A binder for this site on the inner spore coat protein from Priestia faced a twofold chemical problem. The site offered an exposed strand, whose backbone needed hydrogen-bond partners, beside a helical surface whose nonpolar side chains needed covering.

The target sequence was: MKPFAPLSYYWPSYYMPHPYTYRVPNLPEADIATFQQSLKVIPSTMQSATIFIQRANASPNLIKKIKAAAQESKMNEVKKLILSTGVKTKIDVFYTPDYIKITFIHPDNQFDCCHVSLNIKW

The starting design, a 66-residue minibinder, was: MISFYPKITRDEKGRLKLTVTVTRDDDDGGDDISVTVTVNASAADIDDADIQALYEAALEILRLLS

Co-folded model of the target and the binder:
């Protein structure tokens, strides 16, 4: 089985939401370099998400500790546990009783890019 | 079934952001798992290849969560 079953087979126009096909045509030559720079940065946030997932899969108690800390409203402990997996990016965390959202954020104040967010039902 | 949601937003500074969300929800009773990737978009020159690259990045991470 291929590791990337291609969603590209589902790229006929009816499968893509119409709002994303609308472009903002107002900038003449802007800044394709900024978008390409974002694409160079995004692998670091992907790597942080991967590190967290691999550690959580290898250590079932990690998720239990994170959920216990969240149930006690100990946000600093939740963040500390996530960071203890070895992720190198900044994180932002939001949770409800139903799920947790972990956002991995590239730490460049001037560039202000890029995010990977995991939304996991727990 | 995997659902795919690209969108363009503006942040507080007016900078365009391209956001791609991939959600898996076709299992029995559906554990909803989603991965969102957000990058800066600086112009209307985002094309289908750019969106496909973000989709593939999000899908790669989603595979690890299953």

All structures came from modelling, and all effects on binding were predicted from those modelled interfaces, not measured. In the starting model, Ser34, Thr36 and Thr38 in the binder's third strand paired with the backbone of target Asn119, Ser117 and His115, while the binder's helix lay against target Met46, Ala49, Thr50 and Ile53. Every mutation was made in the binder, and each mutant was compared with the baseline, the best design up to that point.

The first mutant combined Pro6Thr and Gln52Phe. Pro6, in the first strand, had packed against target Pro17, and Gln52, in the helix, had no regular partner. The mutant scored level with the baseline and was not kept. The binder shifted, and neither new residue held a contact, which suggested that the proline's packing was dispensable.

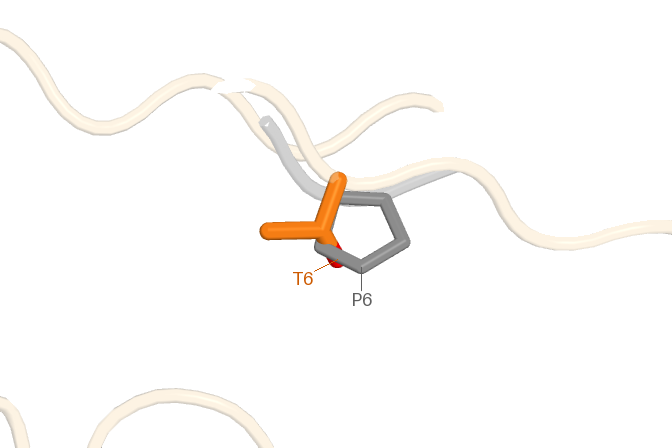
Pro6Thr in a superimposed view, with the old side chain gray and the new one orange; target residues, blue in these close-ups, are too distant to appear here. These views use one predicted model apiece and draw its polar contacts as dashes; the text follows the consensus of the predictions, so the two can differ.

Pro6Ile, Ala43Asp, Asp48Glu and Tyr55Phe were tested together. Besides the contact of Pro6 with target Pro17, loop residue Ala43 had grazed target Val24 and Leu27, and in the helix Asp48 had grazed target Trp11 and Tyr20 while Tyr55 rested on target Leu7. The modelled interaction became far weaker, and the mutant was dropped. No reliable binding position emerged, so the loss could not be traced to any one mutation.

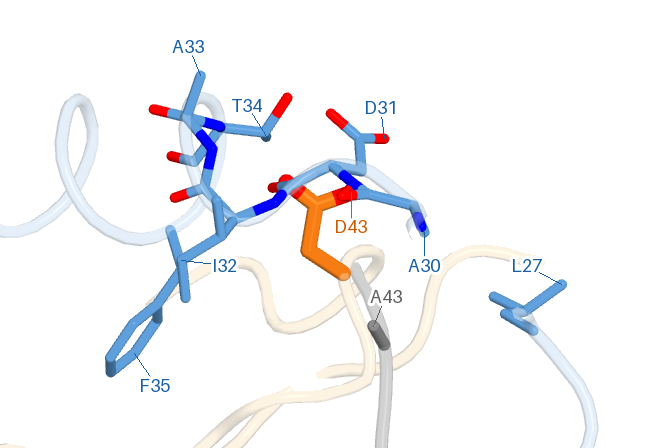
Ala43Asp in a superimposed view, with target Leu27, Asp31, Ile32 and Phe35.

Glu60Lys and Arg63Glu reversed two charges on the helix, where Glu60 had brushed target Met46 and Arg63 had no lasting contact. The predicted interaction was essentially unchanged. Neither replacement engaged the target, probably leaving both charges to the solvent, although the binder moved and its Asp31 came to rest on target Lys121. The baseline stayed.

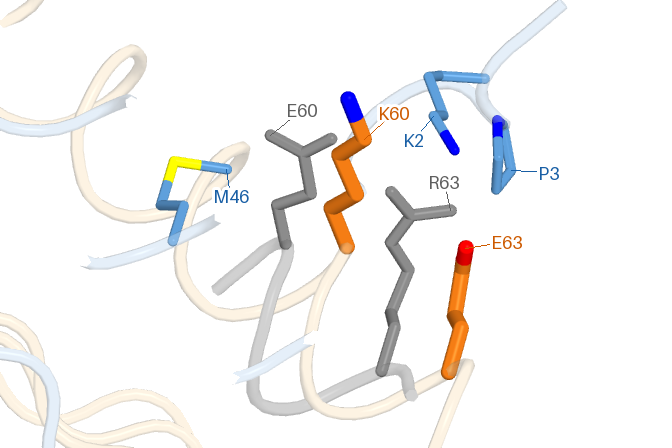
Arg63Glu and Glu60Lys, with target Lys2, Pro3 and Met46.

Gln52Arg and Glu56Arg altered two helix residues that had no steady hold on the target. This mutant scored alongside the baseline and was set aside. The arginines found no partners, so the added positive charge apparently had nothing to act on. Binder Leu65 lost its packing on target Ile120 without evident cost.

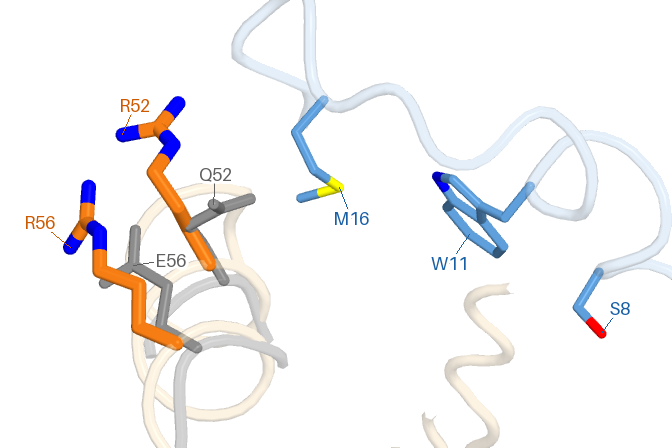
Gln52Arg and Glu56Arg, with target Ser8, Trp11 and Met16.

Pro6Met was paired with Val37Asn, replacing the proline on target Pro17 and a third-strand valine that had packed against target Ile42. The mutant scored far below the baseline and was discarded. It could not be placed on the target with confidence. Asparagine is polar and less suited to strands than valine, making it a plausible cause beside a nonpolar patch, but an effect of the methionine could not be excluded.

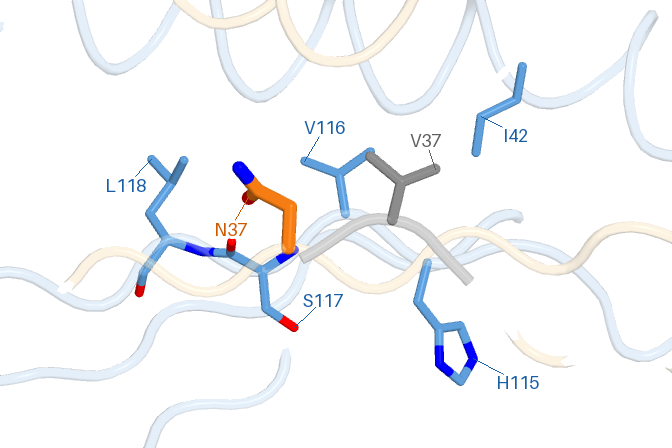
Val37Asn in a superimposed view, with target Ile42, Val116 and Leu118.

Asp32Leu and Leu65Tyr came next. Asp32, in the third strand, had only skimmed target Asn119, Ile120 and Lys121, while Leu65, just beyond the helix, had packed on target Ile53 and Ile120. The modelled interaction grew far stronger, and this mutant became the baseline. Leu32 formed a backbone hydrogen bond with target Lys121, extending the strand pairing, and Tyr65 covered the same isoleucines as its predecessor. As the binder shifted, its Ser66 gained hydrogen bonding to target Asn57, though its Val39 left target Cys114 and its Leu64 left target Ile53. Leucine adopts strand geometry more readily than aspartate, and tyrosine offers a broad packing face. Either could have helped, and their effects were not separated.

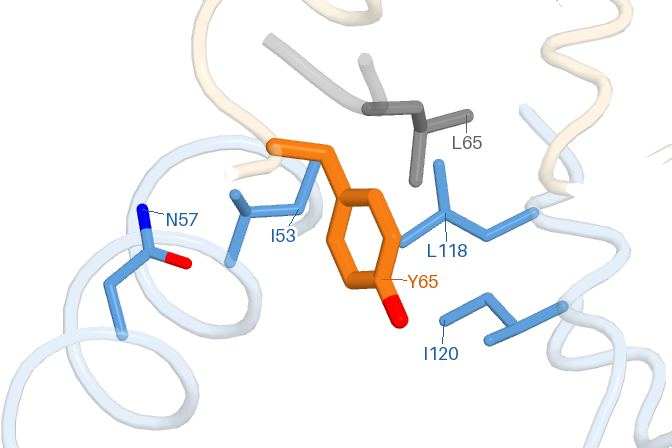
Leu65Tyr, with target Ile53, Asn57, Leu118 and Ile120.

On this background, Lys7Glu changed a first-strand residue with no regular contact, and Ser66Gln changed the terminal residue hydrogen-bonded to target Asn57. The score barely moved, and neither mutation was retained. Glu7 remained free. Gln66 kept the backbone bond to Asn57 and exchanged the serine's side-chain bond for packing, perhaps an even trade. In the shifted complex, binder Asp50 left target Phe35.

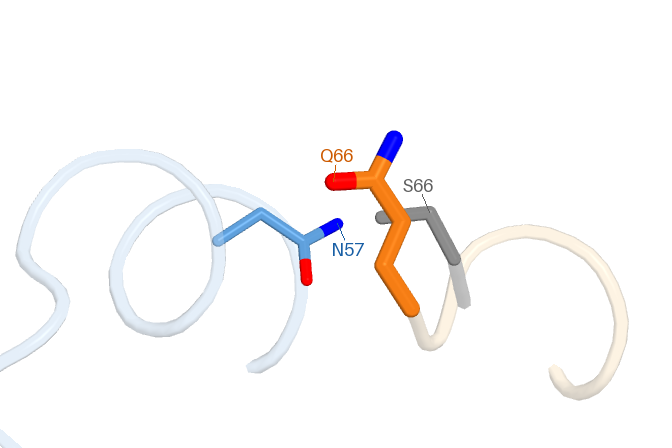
Ser66Gln, with target Asn57.

Ala43Asp and Asp45Gln lay in the loop before the helix, where Ala43 had lightly touched target Val24 and Leu27 and Asp45 had no stable partner. The modelled interaction was neither stronger nor weaker, so the baseline stood. After a shift, Asp43 grazed target Tyr20, while Gln45 bonded to the backbone of target Ile32 and packed on Ile32 and Phe35. These contacts brought no net gain, but aspartate was evidently tolerated at position 43 in this setting.

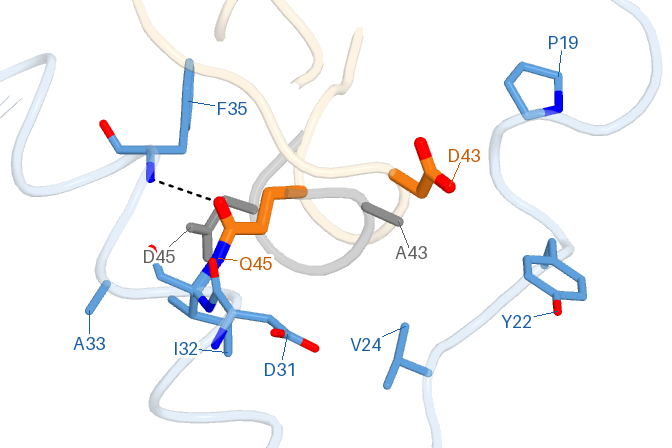
Asp45Gln and Ala43Asp, with target Tyr22, Val24, Ile32 and Phe35.

Another mutant carried Ala44Leu and Leu64Arg. Loop residue Ala44 had skirted target Val24, Leu27 and Ile32, and Leu64 in the helix had packed on target Thr50, with a backbone bond to target Asn57. It scored on a par with the baseline and went no further. Leu44 merely brushed target Tyr22, Arg23 and Val24, and binder Asp45 met target Leu27. Arg64 preserved the leucine's contacts, presumably because its aliphatic stem could pack in a similar way.

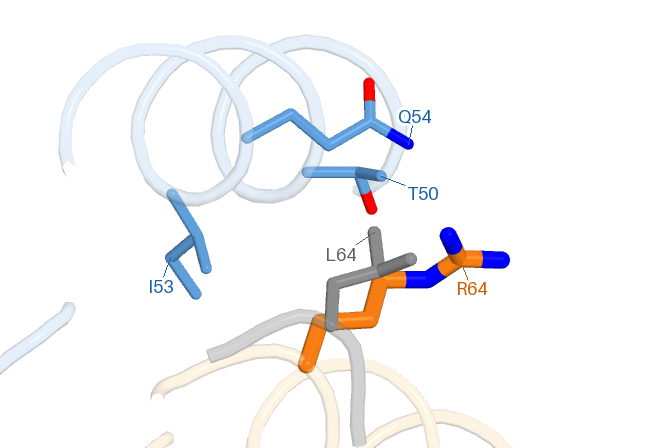
Leu64Arg, with target Thr50, Ile53 and Gln54.

Ile51Phe and Leu64Glu were then introduced in the helix. Ile51 had no persistent contact in this baseline, whereas Leu64 engaged target Thr50 and Asn57. Predicted binding held steady, and the pair was not adopted. The binder moved, Phe51 stayed unengaged, and Glu64 kept the old contacts while adding packing on target Ile53 and a hydrogen bond to target Gln54. Position 64 thus seemed to accept long side chains of either charge.

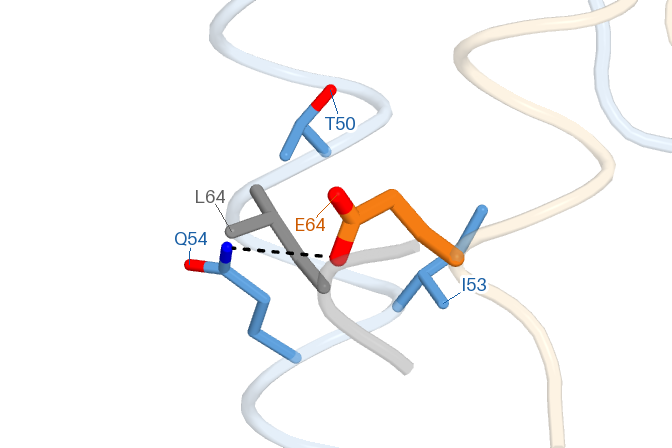
Leu64Glu, with target Thr50, Ile53 and Gln54.

Arg15Tyr, Asp31Tyr, Ala43Leu and Ile46Leu were combined. Arg15, in the second strand, had bonded to the backbone of target Phe111. The others were loop residues with glancing contacts: Asp31 with target Lys121, Ala43 with target Val24 and Leu27, and Ile46 with target Pro19 and Tyr22. The mutant scored much like the baseline, which remained in place. In a shifted complex, Tyr15, Tyr31, Leu43 and Leu46 packed on target Leu27, Asn119, Tyr20 and Trp11, respectively. That packing may only have offset the lost hydrogen bond.

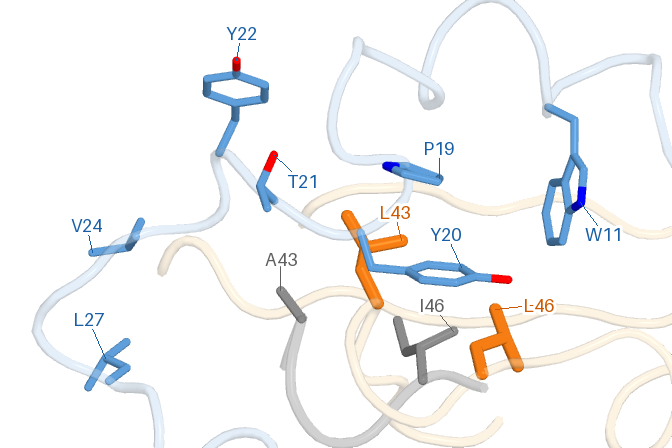
Ala43Leu and Ile46Leu, with target Trp11, Tyr20, Val24 and Leu27.

Phe4Tyr and Ala44Phe replaced a first-strand residue that now lacked a steady contact and the alanine near target Val24, Leu27 and Ile32. No clear change in the modelled interaction followed, and both were left behind. Tyr4 packed on target Met16 and Pro17, and Phe44 on target Phe35, while binder Asn40 lost its packing on target Thr34. The contacts did not explain why the added aromatic packing went unrewarded.

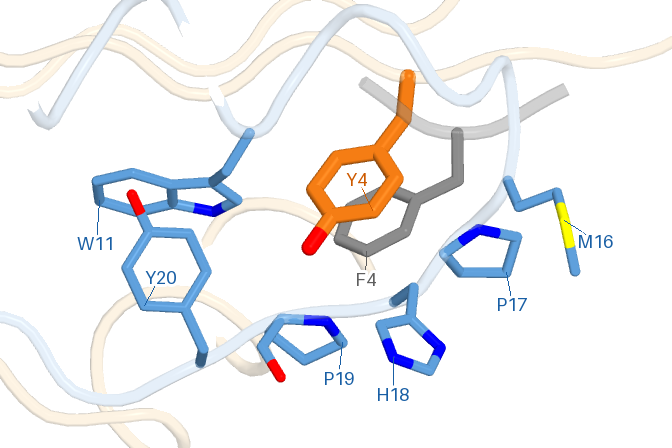
Phe4Tyr, with target Trp11, Met16, Pro17 and Tyr20.

Glu12Ile and Asp47Trp removed acidic loop residues, neither of which had held the target. The result was comparable in score, leaving the baseline as it was. The binder shifted, Ile12 stayed out of contact, and Trp47 settled against target Tyr20, a peripheral contact that appeared to contribute little.

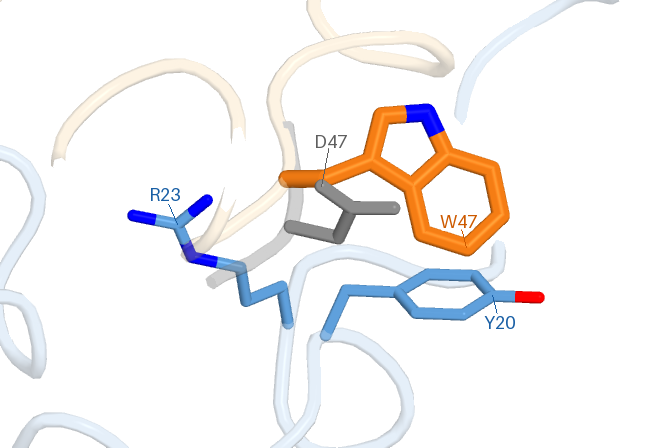
Asp47Trp, with target Tyr20 and Arg23.

Asp31Ala and Ile51Arg changed the loop residue grazing target Lys121 and an unengaged helix residue. The modelled interaction stayed about as strong, and the mutant was passed over. Despite a shift, Ala31 still only grazed Lys121 and Arg51 found no partner, suggesting that the aspartate's charge had mattered little.

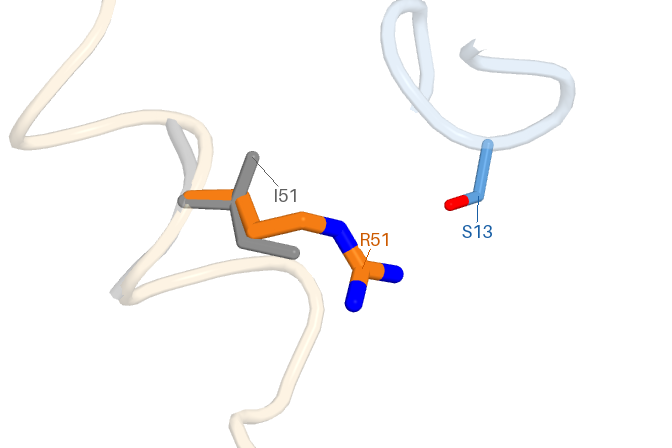
Ile51Arg in a superimposed view, with target Ser13.

Ala43Asp was also tried with Asp45Glu, again replacing the alanine beside target Val24 and Leu27 and the partnerless aspartate. This mutant roughly tied with the baseline and was not carried forward. Asp43 brushed target Tyr22 and Val24, and Glu45 brushed target Thr34 and Phe35, contacts probably too slight to matter. The binder moved, and its Ser42 came away from target Asp31.

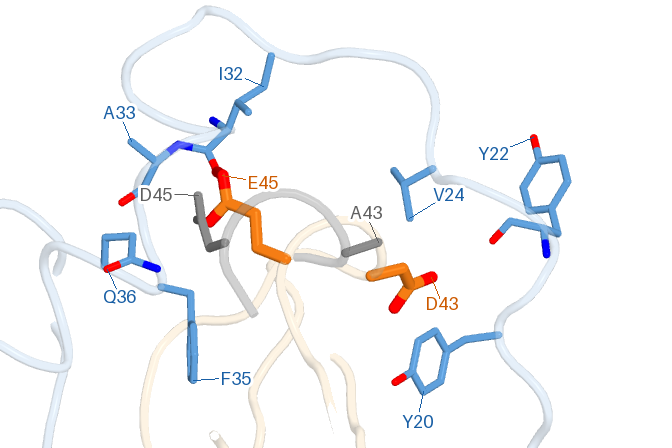
Ala43Asp and Asp45Glu, with target Tyr22, Val24 and Phe35.

Ile8Leu and Thr9Ser were conservative changes in the first strand, where Ile8 had packed on target Pro19 and Thr9 had no regular contact. The score was again similar, and the baseline was retained. Neither new residue held the target after the binder shifted, further evidence that this strand contributed little directly.

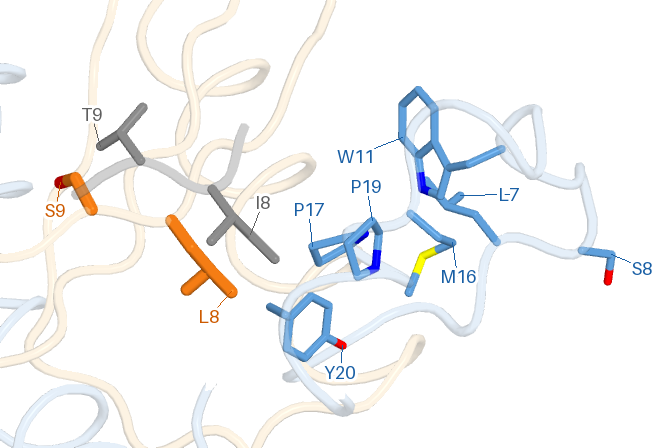
Ile8Leu and Thr9Ser, with target Trp11, Pro17 and Pro19.

Asn40Gln, Ser42Gly, Ala43Asp and Ser66Gln were made together. In the third strand, Asn40 had packed on target Thr34 and Cys113 and bonded through its backbone to target Ser38, and Ser42 had packed on target Asp31. Ala43 had grazed target Val24 and Leu27, and Ser66 had bonded to target Asn57. The mutant scored above the baseline and replaced it. Gln40 kept the asparagine's contacts, Gly42 skimmed target Thr34, Asp43 packed on target Asp31, and Gln66 retained the backbone bond to Asn57. With the binder repositioned, its Ala41 and Ala44 both reached target Phe35, while its Lys17 lost a bond to the backbone of target Asp112. Glycine's flexibility may have let the loop settle onto Phe35. Ala43Asp and Ser66Gln had brought no gain in earlier combinations, which pointed to positions 40 and 42 or to a joint effect.

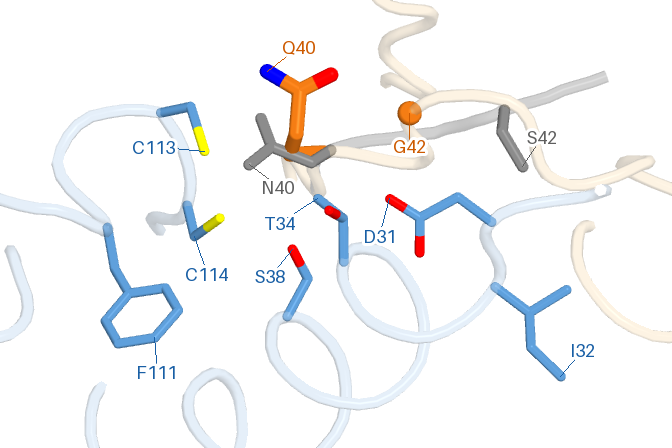
Asn40Gln and Ser42Gly, with target Asp31, Thr34, Ser38 and Cys113.

Asp31Val and Gln66Asn were added to that design, in which Asp31 had only brushed target Lys121 and Gln66 had bonded through its backbone to target Asn57. The modelled interaction got stronger, and the mutant was adopted as the baseline. Val31 remained marginal to Lys121, while Asn66 kept the backbone bond and also packed on Asn57. Binder Asp45 lost a salt bridge to target Arg23. The shorter amide may have fitted better, or valine may have steadied the adjoining strand, but the contacts did not settle this. Charge removal alone seemed insufficient, since mutants with Tyr31 or Ala31 had shown no gain.

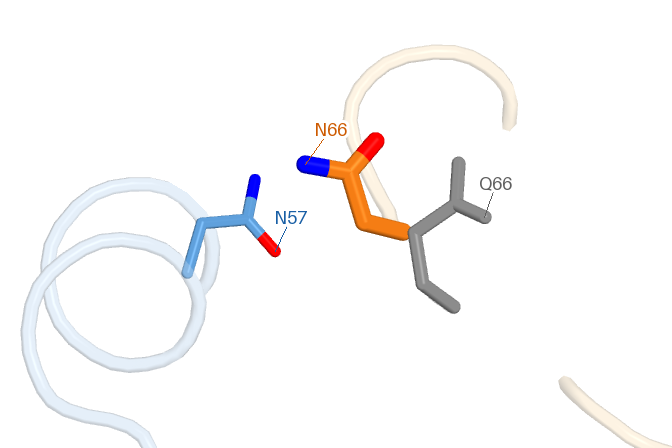
Gln66Asn, with target Asn57.

Val39Ser, Ala44Thr, Asp48Ser and Ile61Tyr each replaced a packing residue. Val39 in the third strand had contacted target Phe35, Ser38 and Ile42, and Ala44 in the loop had contacted target Ile32 and Phe35. In the helix, Asp48 had rested on target Trp11, and Ile61 on target Met46 and Ala49. The score fell far below the baseline, and the mutant was rejected. Modelling gave no dependable arrangement of the complex. Serine may have left a nonpolar patch uncovered, or tyrosine may have crowded the helix contact, although no mutation was isolated.

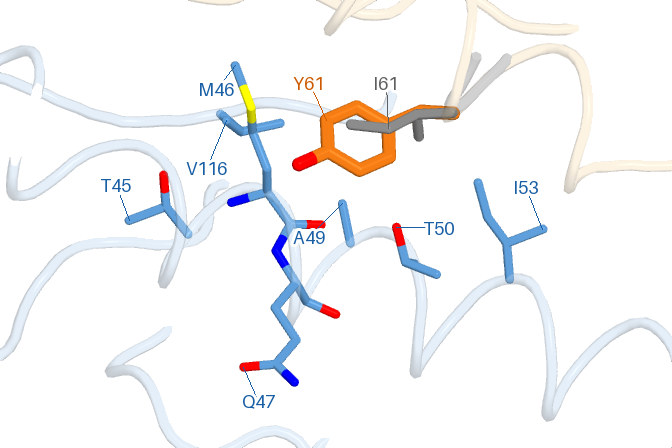
Ile61Tyr in a superimposed view, with target Met46, Ala49, Thr50 and Ile53.

The best design overall therefore carried Asp31Val, Asp32Leu, Asn40Gln, Ser42Gly, Ala43Asp, Leu65Tyr and Ser66Asn. It scored far above the starting design, and its interface was predicted with confidence.

Its sequence was: MISFYPKITRDEKGRLKLTVTVTRDDDDGGVLISVTVTVQAGDADIDDADIQALYEAALEILRLYN

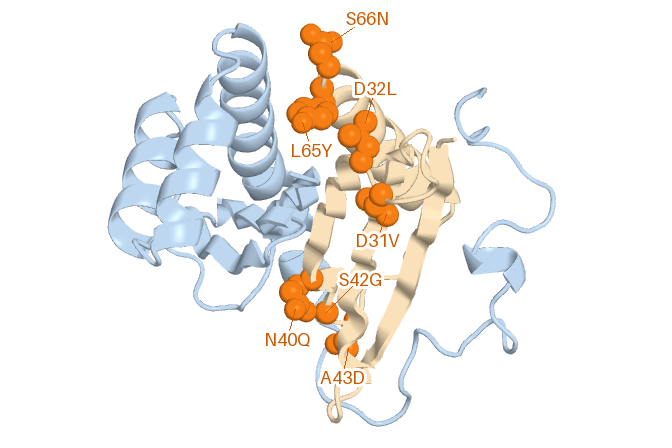
The whole final complex, with the target pale blue, the binder pale orange and side chains that differ from the start shown as orange spheres.

The predictions favored a binder built around extended strand pairing, with the backbone at binder positions 32, 34, 36 and 38 bonded to target Lys121, Asn119, Ser117 and His115. Between those positions, branched nonpolar side chains suited the target: binder Ile33 on Ile120, Val35 on Leu118, Val37 on Ile42, Met46 and Val116, and Val39 on Phe35, Ser38 and Ile42. Along the target helix, compact binder residues Ala57 and Ile61 covered Met46, aromatic Tyr65 covered Ile53 and Ile120, and the backbone at positions 64 and 66 bonded to Asn57.

At the other end, the models favored binder Gln40 against target Thr34 and Cys113, followed by small residues that brought the loop onto target Phe35 and the backbone of binder Asp43 to target Asp31. Charge changes on the binder's helix and extra bulk in its peripheral loops offered no predicted benefit. The changes to avoid were polar residues at binder positions 37 and 39 and a bulky ring at 61, with the caution that each was tested only alongside other mutations.